# Fitting an antibody to a charged strand surface on a bacterial thioesterase domain

The site on this bacterial thioesterase domain-containing protein posed a problem of mixed chemistry. Its strands and loops set acidic side chains beside arginines and aliphatic patches, so a binder had to cover nonpolar surface while offering partners to the polar groups it took out of water.

Target sequence: MKDVFKNLVPPPTAQLLGWELIDVDVEQGTIRIAFHPDERMLNPHGTVQGGIVAAMLDDTMVPALYALTGGQYLASTIDLNVSFIRPVQPGRVIAEGRVVNRGRSVVFMEAELLSEDGKLLARATSSGIPIELAK

Starting antibody Fv: VH: EVQLVQSGAEVKKPGSSVKVSCKASGGSFSGRRISWVRQAPGQGLEWMGGIRFFYGTTNYAQKFQGRVTITADESTSTAYMELSSLRSEDTAVYYCARRGSLLIRGSGSWGQGTLVTVSS VL: NFMLTQPHSVSESPGKTVTISCTRSSGSFSDQFLYWYQQRPGSAPTTVIYRGSKRPSGVPDRFSGSIDSSSNSASLTISGLKTEDEADYYCQSEDFANDLDVFGGGTKLTVL

Predicted complex (target, then binder):
Amino acid sequence: MKDVFKNLVPPPTAQLLGWELIDVDVEQGTIRIAFHPDERMLNPHGTVQGGIVAAMLDDTMVPALYALTGGQYLASTIDLNVSFIRPVQPGRVIAEGRVVNRGRSVVFMEAELLSEDGKLLARATSSGIPIELAK
Amino acid sequence: EVQLVQSGAEVKKPGSSVKVSCKASGGSFSGRRISWVRQAPGQGLEWMGGIRFFYGTTNYAQKFQGRVTITADESTSTAYMELSSLRSEDTAVYYCARRGSLLIRGSGSWGQGTLVTVSS
Amino acid sequence: NFMLTQPHSVSESPGKTVTISCTRSSGSFSDQFLYWYQQRPGSAPTTVIYRGSKRPSGVPDRFSGSIDSSSNSASLTISGLKTEDEADYYCQSEDFANDLDVFGGGTKLTVL
């Protein structure tokens, strides 16, 4: 099974964030996702709240594991470390994620969030427990 | 690591079609976007379109819309570009290229090129 | 939509340094979507810079890339020029908003 997202029903949070699959490399465990944060997600300064930025990065890394494992595993997050580099404006943004290392007990992942014109907005690292999905 | 191997040179008459293949060797396309880029003699590189391998989703440069069809065959790890209604100005070397990830050093690659000559 | 403009040709002597520019017509340059390709006569292009300044494995460190936001341009710099560097060089950017790729017109580098 090469295209594991074809039959996947996005969860409500992915729908809220406007999660859009752009590109995937199942052998290397990399993924490119677009998100569409809007005015509901802004802090008082008019930029996307940091917690929402973190959610977008998390929702990039977990699908990378899903793709690498042929749809067999999701990650249950142990930690998520985010560096907020530039303010995130509402509108379409791009994330790239990858599985850095996959062990039996722990998986390590990373992601970056970019503006549509390619400015680095945030980056994250995460570790998680691979959870096998029932068939 | 992954090498893109293209089909051989072709000579075509105006008005006909050509279909160029691009096969991944030493690996697979891995769901990455495959682009087709051509180069007329003495000219620069011109992007024609691309396909996301596992989804079959295509996009084409406006100049080629309606004449180009890009397809992929998962079972053989092969992408195809078909250009119809050929004209003499379509004489060019046609390249396939695999997009690299932003996070992986050196992950993109180019095929060796396929010369297509359109002459009467 | 935007265009990428490169000088048609540049030349320089062996051992010297050359810089090839790539100017974006509208919108701001980003190094995250910027690539440089080298193409020798009769050969397929090869990547010498990705993500604006990163080198693939096997590309000498005398190749470097940079972006100057004030002039909205990117530069490929080749120091310690060798005759083997004589080639055509292309900048290329992803246009993510329109889901397409944009190439510069190419620059012929002559090493005297």
């Amino acid at each position: 099974m090469k295209d594991v997202f074809k039959n996947l029903v996005p969860p409500p949070t992915a729908q809220l964030l406007g999660w859009e699959l752009i590109d995937v490399d199942v052998e290397q465990g990399t993924i490119r996702i677009a998100f569409h944060p809007d005015e509901r997600m802004l802090n008082p300064h008019g930029t996307v709240q940091g917690g929402i930025v973190a959610a977008m990065l998390d929702d990039t890394m977990v699908p990378a594991l899903y793709a690498l494992t042929g749809g067999q595993y999701l990650a249950s997050t142990i930690d998520l470390n985010v560096s907020f580099i530039r303010p995130v404006q509402p509108g379409r943004v791009i994330a790239e994620g990858r599985v850095v290392n996959r062990g039996r007990s722990v998986v390590f992942m990373e992601a970056e969030l970019l503006s549509e014109d390619g400015k680095l907005l945030a980056r994250a690292t995460s570790s998680g427990i691979p959870i096998e999905l029932a068939k | 690591e992954v090498q893109l191997v293209q089909s051989g040179a072709e000579v075509k008459k105006p008005g006909s079609s050509v279909k160029v293949s691009c096969k991944a060797s030493g690996g697979s396309f891995s769901g990455r976007r495959i682009s087709w880029v051509r180069q007329a003699p003495g000219q620069g590189l011109e992007w024609m379109g691309g396909i996301r391998f596992f989804y079959g989703t295509t996009n084409y440069a406006q100049k080629f819309q309606g004449r180009v069809t890009i397809t992929a065959d998962e079972s053989t790890s092969t992408a195809y570009m078909e250009l119809s209604s050929l004209r003499s100005e379509d004489t060019a070397v046609y390249y396939c290229a695999r997009r690299g990830s932003l996070l992986i050093r050196g992950s993109g690659s180019w095929g060796q090129g396929t010369l297509v000559t359109v002459s009467s | 939509n935007f265009m990428l403009t490169q000088p048609h040709s540049v030349s320089e002597s062996p051992g010297k340094t050359v810089t090839i520019s790539c100017t974006r017509s509208s919108g701001s340059f980003s190094d995250q979507f910027l690539y440089w390709y080298q193409q020798r006569p009769g050969s397929a292009p090869t990547t010498v810079i990705y993500r604006g300044s990163k080198r693939p494995s096997g590309v000498p460190d005398r190749f470097s890339g940079s972006i100057d936001s004030s002039s909205n341009s990117a530069s490929l710099t080749i120091s310690g020029l060798k005759t083997e560097d004589e080639a055509d060089y292309y900048c290329q950017s992803e246009d993510f908003a329109n889901d397409l790729d944009v190439f510069g017109g190419g620059t012929k580098l002559t090493v005297l």

All structures and outcomes here were model predictions, and experiments might show something different. Antibody residues carry H: for the heavy chain or L: for the light, and target residues have no prefix. Numbering is sequential along each chain.

## 1. H:Gly31→Ile + H:Tyr55→Thr

Predicted binding was weaker with this pair than with the starting design. H:Gly31 in CDR-H1 had only grazed Asp23 and Val24, while H:Tyr55 in CDR-H2 had rested against Leu21. The variant could not be placed reliably. Threonine may have been too short, or isoleucine too bulky, but their effects could not be separated.

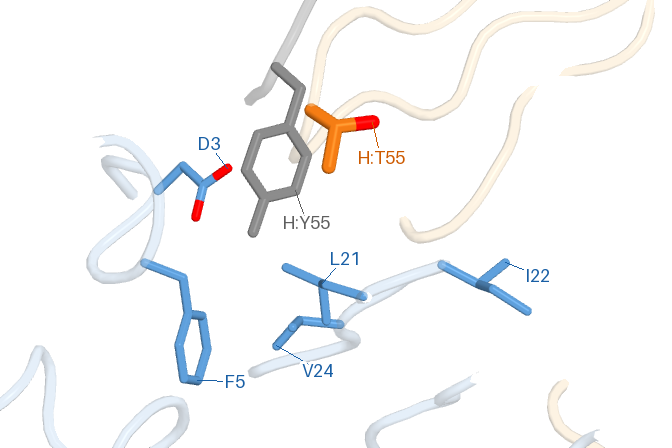
H:Tyr55→Thr near Leu21 and Ile22, with the old side chain gray, the new one orange and target residues blue. In every panel, a dashed line is a polar contact in that particular model; the discussion ignores those that don't recur across predictions.

## 2. L:Glu94→Ser

Serine here made predicted binding much weaker. The CDR-L3 glutamate had formed a salt bridge with target Arg32, and without it no dependable pose emerged. Serine has neither the charge nor the reach to replace that pairing, which probably explained the loss.

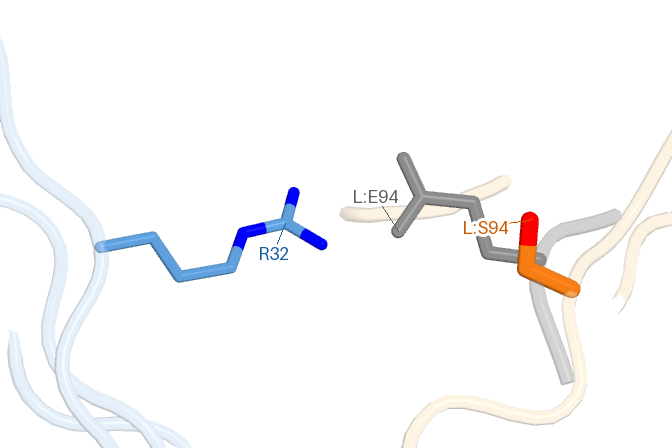
L:Glu94→Ser beside target Arg32, with the variant laid onto the earlier pose.

## 3. H:Ser28→Thr

The modelled interface deteriorated with threonine at this CDR-H1 position. Serine had hydrogen-bonded to Glu27. Threonine kept a hydroxyl, but its extra methyl may have restricted where that group could point. With the variant's placement uncertain, this remained conjecture.

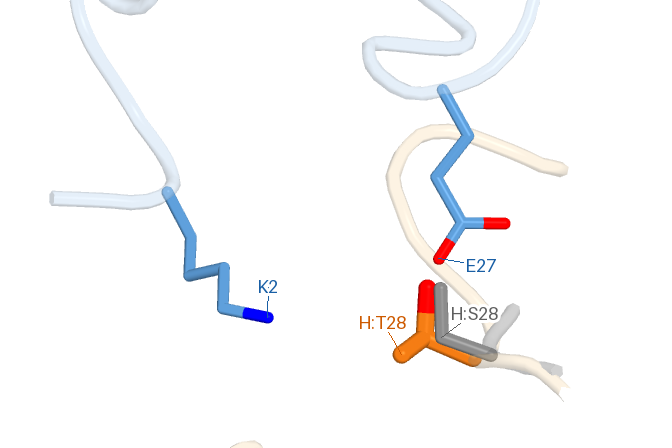
H:Ser28→Thr near Lys2 and Glu27, superimposed on the earlier pose.

## 4. H:Ser101→Gly

This replacement gave weaker predicted binding. In CDR-H3, the serine had lain against Thr30 and hydrogen-bonded to Glu96. Glycine removed the side chain and may also have loosened the loop, and the model settled on no clear arrangement.

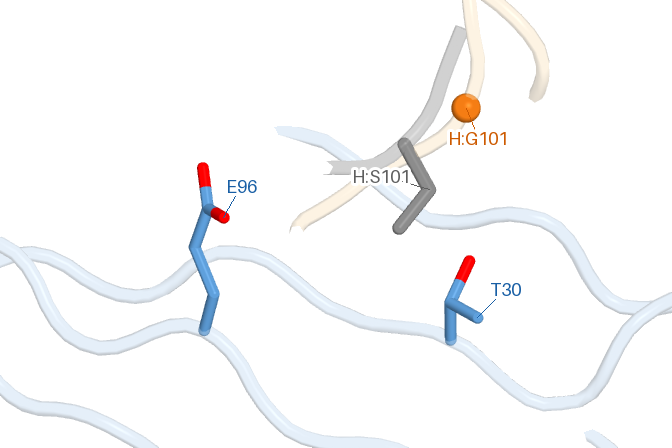
H:Ser101→Gly beside Thr30 and Glu96.

## 5. H:Arg99→Ser

With serine here, predicted binding was weaker. The CDR-H3 arginine had formed a salt bridge with Asp23 while sitting near the like charge of target Arg32. Its contribution apparently outweighed that repulsion, although the variant gave no trustworthy pose to inspect. The starting sequence remained the working design.

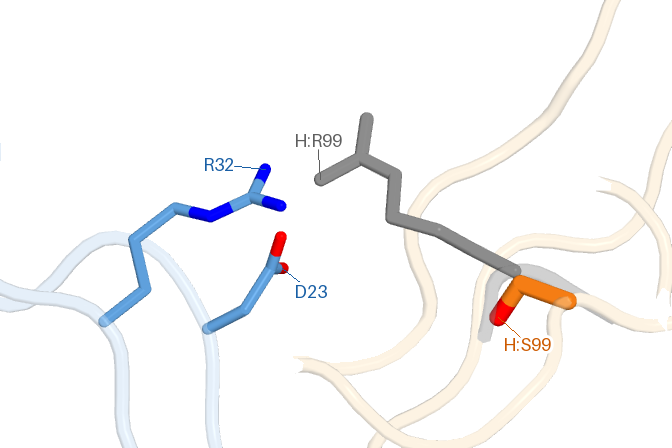
H:Arg99→Ser with target Asp23 and Arg32.

## 6. H:Gly31→Pro + H:Leu103→Ser

Together these replacements made the modelled interface deteriorate sharply. H:Leu103 in CDR-H3 had covered Glu96, Gly97, Arg98 and Glu112, whereas H:Gly31 had scarcely met the target. Even charged side chains offer methylene groups for packing, and serine would cover little of them. Proline might equally have distorted CDR-H1, and the unresolved pose could not settle the matter.

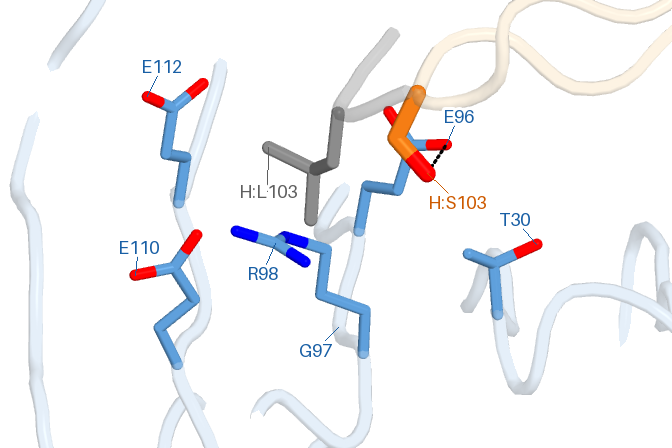
H:Leu103→Ser among Glu96, Gly97, Arg98 and Glu112.

## 7. L:Gln32→Ser

Predicted binding became much stronger, and this variant became the working design. Serine retained the CDR-L1 glutamine's packing against Leu114 and Gly118 and added a hydrogen bond to the Gly118 backbone. A short polar side chain seemed well suited to the exposed main chain of this loop. Elsewhere, H:Ser28 gained a backbone hydrogen bond to Glu27, and H:Ile104 met Arg98.

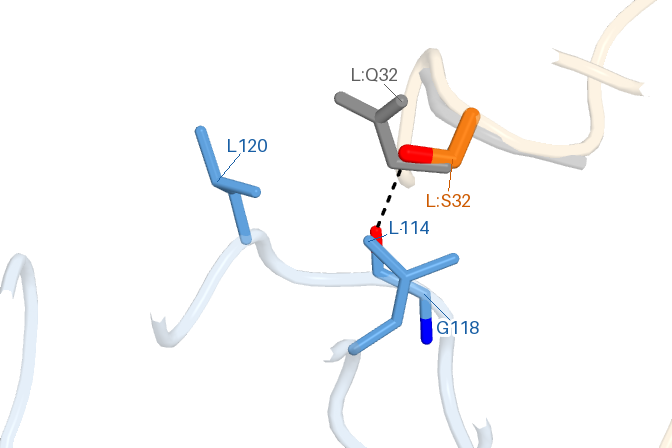
L:Gln32→Ser near Leu114, Gly118 and Leu120.

## 8. H:Leu102→Tyr

Tyrosine left predicted binding much weaker than in the new working design. It still touched Glu96, but the leucine's backbone hydrogen bond to that residue disappeared, as did the bond from H:Ser101. The H:Arg98 salt bridge to Asp25 and the L:Ala97 contact with Glu116 were also lost. The larger ring probably shifted CDR-H3 out of register.

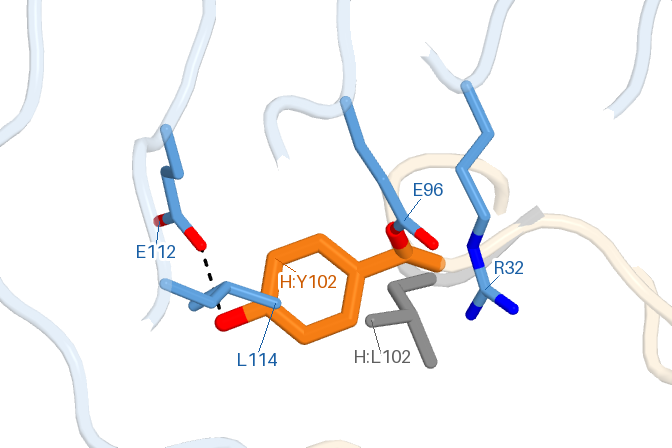
H:Leu102→Tyr with target Arg32, Glu96, Glu112 and Leu114.

## 9. L:Phe33→Ser + L:Phe96→Ala

The modelled interface deteriorated severely with this pair. L:Phe33 in CDR-L1 had contacted Ile94, Asp117 and Gly118, while L:Phe96 in CDR-L3 had spanned Ile22, Arg92, Ile94 and Glu116. No convincing complex was predicted. Removing both rings likely dismantled the packing around Ile94, though neither ring's share was isolated.

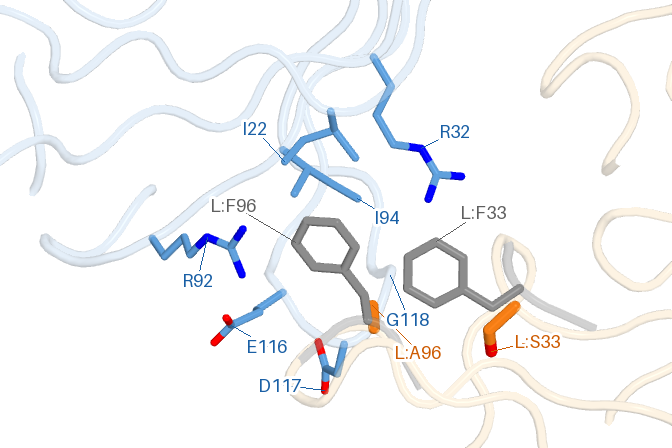
L:Phe33→Ser + L:Phe96→Ala around Ile22, Ile94 and Gly118, laid onto the earlier pose.

## 10. H:Arg99→Thr

Much weaker predicted binding followed this replacement. Threonine made no persistent target contact, giving up the bridge to Asp23. H:Arg52 paired with Asp23 instead and L:Phe33 reached Leu114, but H:Ser101 left Thr30, H:Leu102 lost its backbone bond to Glu96, and H:Leu103 left Glu112. Taken with the serine variant, this suggested that arginine helped position CDR-H3.

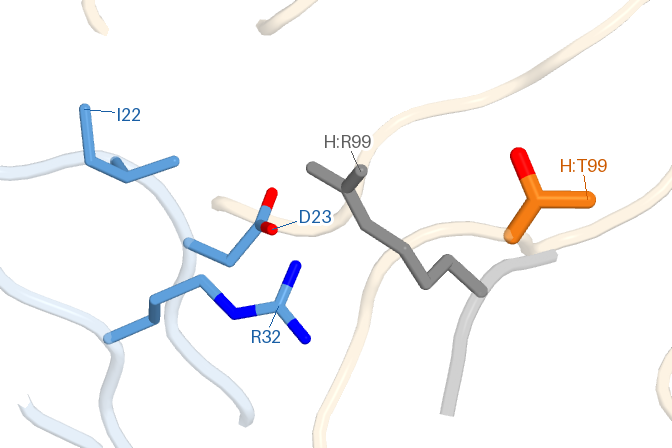
H:Arg99→Thr near target Ile22, Asp23 and Arg32.

## 11. H:Gly56→Asp + L:Ser30→Gly

The modelled interface improved, and both replacements were carried forward. L:Ser30 had packed against Gly118 and bonded to its backbone. Glycine instead made a main-chain hydrogen bond with the backbone of Asp117, perhaps through its greater conformational freedom. Neither H:Gly56 nor its aspartate replacement consistently touched the target.

Elsewhere, H:Arg52 bridged to Asp23, H:Leu103 reached Glu110 and L:Ser28 bonded to Asp117. H:Arg32 lost its packing against Asp25, and H:Glu74 lost both a bridge to Lys6 and an unfavorable approach to Asp3. The gain could not be assigned to either replacement alone.

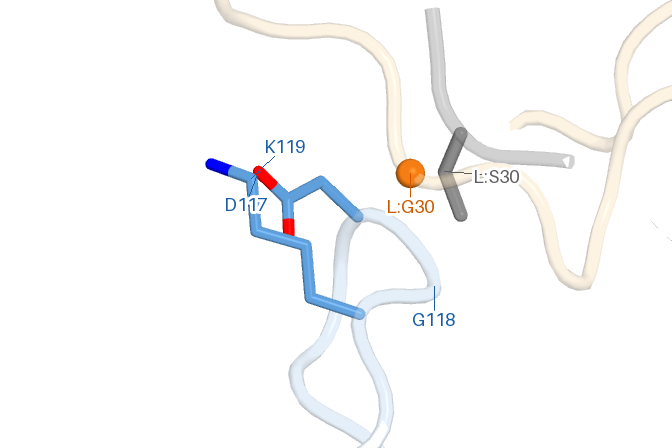
L:Ser30→Gly beside Asp117, Gly118 and Lys119.

## 12. L:Phe96→Tyr

Adding this hydroxyl made predicted binding weaker. The ring still contacted Ile22, Ile94 and Glu116, gained a hydrogen bond to target Arg32, and exchanged packing against Arg92 for a backbone hydrogen bond. H:Ser30 bonded to Glu27, H:Arg99 regained its Asp23 bridge and its proximity to target Arg32, and H:Arg32 lost contact with Asp23. These contacts did not readily explain the result, though desolvating the hydroxyl may have cost more than the new bonds returned.

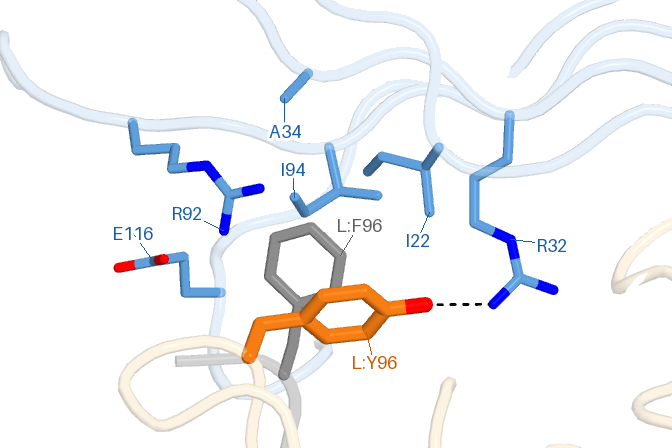
L:Phe96→Tyr among target Ile22, Arg32, Arg92, Ile94 and Glu116.

## 13. H:Tyr55→Leu

Leucine gave stronger predicted binding and entered the working design. It surrendered tyrosine's hydrogen bond to the Leu21 backbone but packed against Ile22 as well as Leu21, while H:Ile104 lost contact with Thr30. An aliphatic side chain seemed to suit this aliphatic patch. The threonine tried earlier was shorter and more polar, but had not been tested alone.

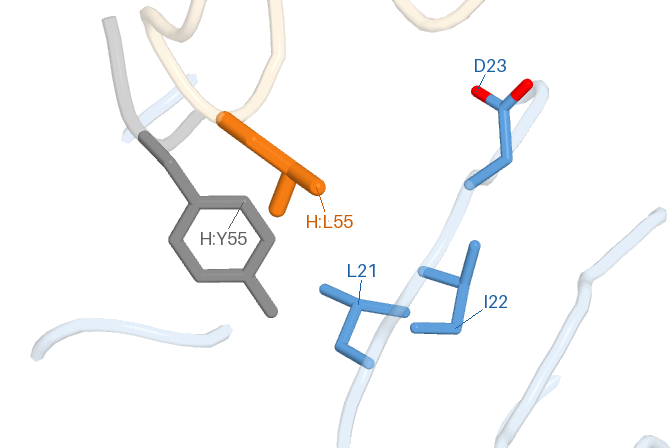
H:Tyr55→Leu beside Leu21, Ile22 and Asp23.

## 14. L:Gly30→His + L:Phe33→Leu

With these CDR-L1 replacements, the modelled interface deteriorated greatly. Histidine lay against Asp117, Gly118 and Lys119 but lacked glycine's backbone bond. Leucine kept only Gly118, losing the ring's contacts with Ile94, Leu114 and Asp117. The L:Ser28 bond to Asp117 and the L:Ser32 main-chain bond to Gly118 also vanished, L:Phe96 traded Ile22 for target Arg32, and H:Phe54 picked up Asp3. Either replacement, or both, could have unseated the loop.

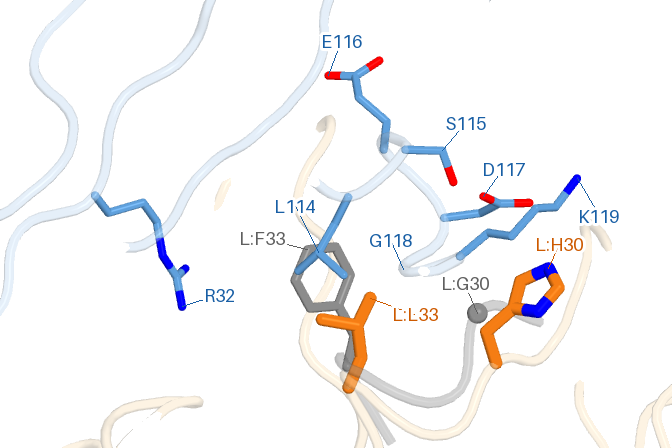
L:Gly30→His + L:Phe33→Leu near Leu114, Asp117, Gly118 and Lys119.

## What the target wants from a binder

Variant 13 was the best overall, carrying H:Tyr55→Leu + H:Gly56→Asp + L:Ser30→Gly + L:Gln32→Ser. Its interface was confidently modelled, and its predicted binding was much stronger than that of the starting design.

Final antibody Fv: VH: EVQLVQSGAEVKKPGSSVKVSCKASGGSFSGRRISWVRQAPGQGLEWMGGIRFFLDTTNYAQKFQGRVTITADESTSTAYMELSSLRSEDTAVYYCARRGSLLIRGSGSWGQGTLVTVSS VL: NFMLTQPHSVSESPGKTVTISCTRSSGSFGDSFLYWYQQRPGSAPTTVIYRGSKRPSGVPDRFSGSIDSSSNSASLTISGLKTEDEADYYCQSEDFANDLDVFGGGTKLTVL

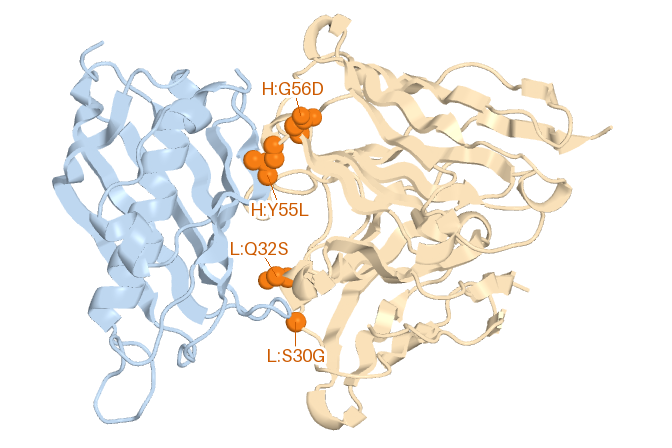
The final complex, with the target pale blue, the binder pale orange and side chains that differ from the start as orange spheres.

The predictions favored small CDR-L1 residues that bonded to the backbone of Asp117 and Gly118, most clearly L:Ser32, with L:Gly30 supported only as part of a pair. They favored phenyl rings at L:Phe33 and L:Phe96 around Ile94, and aliphatic H:Leu55 against Leu21 and Ile22. Nearby in the final model, H:Phe54 covered a largely nonpolar patch and H:Asp56 touched Lys2.

Around Glu96, the preferred arrangement was a small hydroxyl at H:Ser101 followed by H:Leu102 and H:Leu103. Charges were paired through L:Glu94 with target Arg32, L:Arg51 with Glu112 and H:Arg52 with Asp23, although only the first was tested. H:Arg99 was preferred to serine or threonine despite making no steady contact in the final model.

The predictions argued against stripping both light-chain rings, shortening L:Glu94 or H:Arg99, branching H:Ser28, and putting tyrosine in place of H:Leu102 or L:Phe96.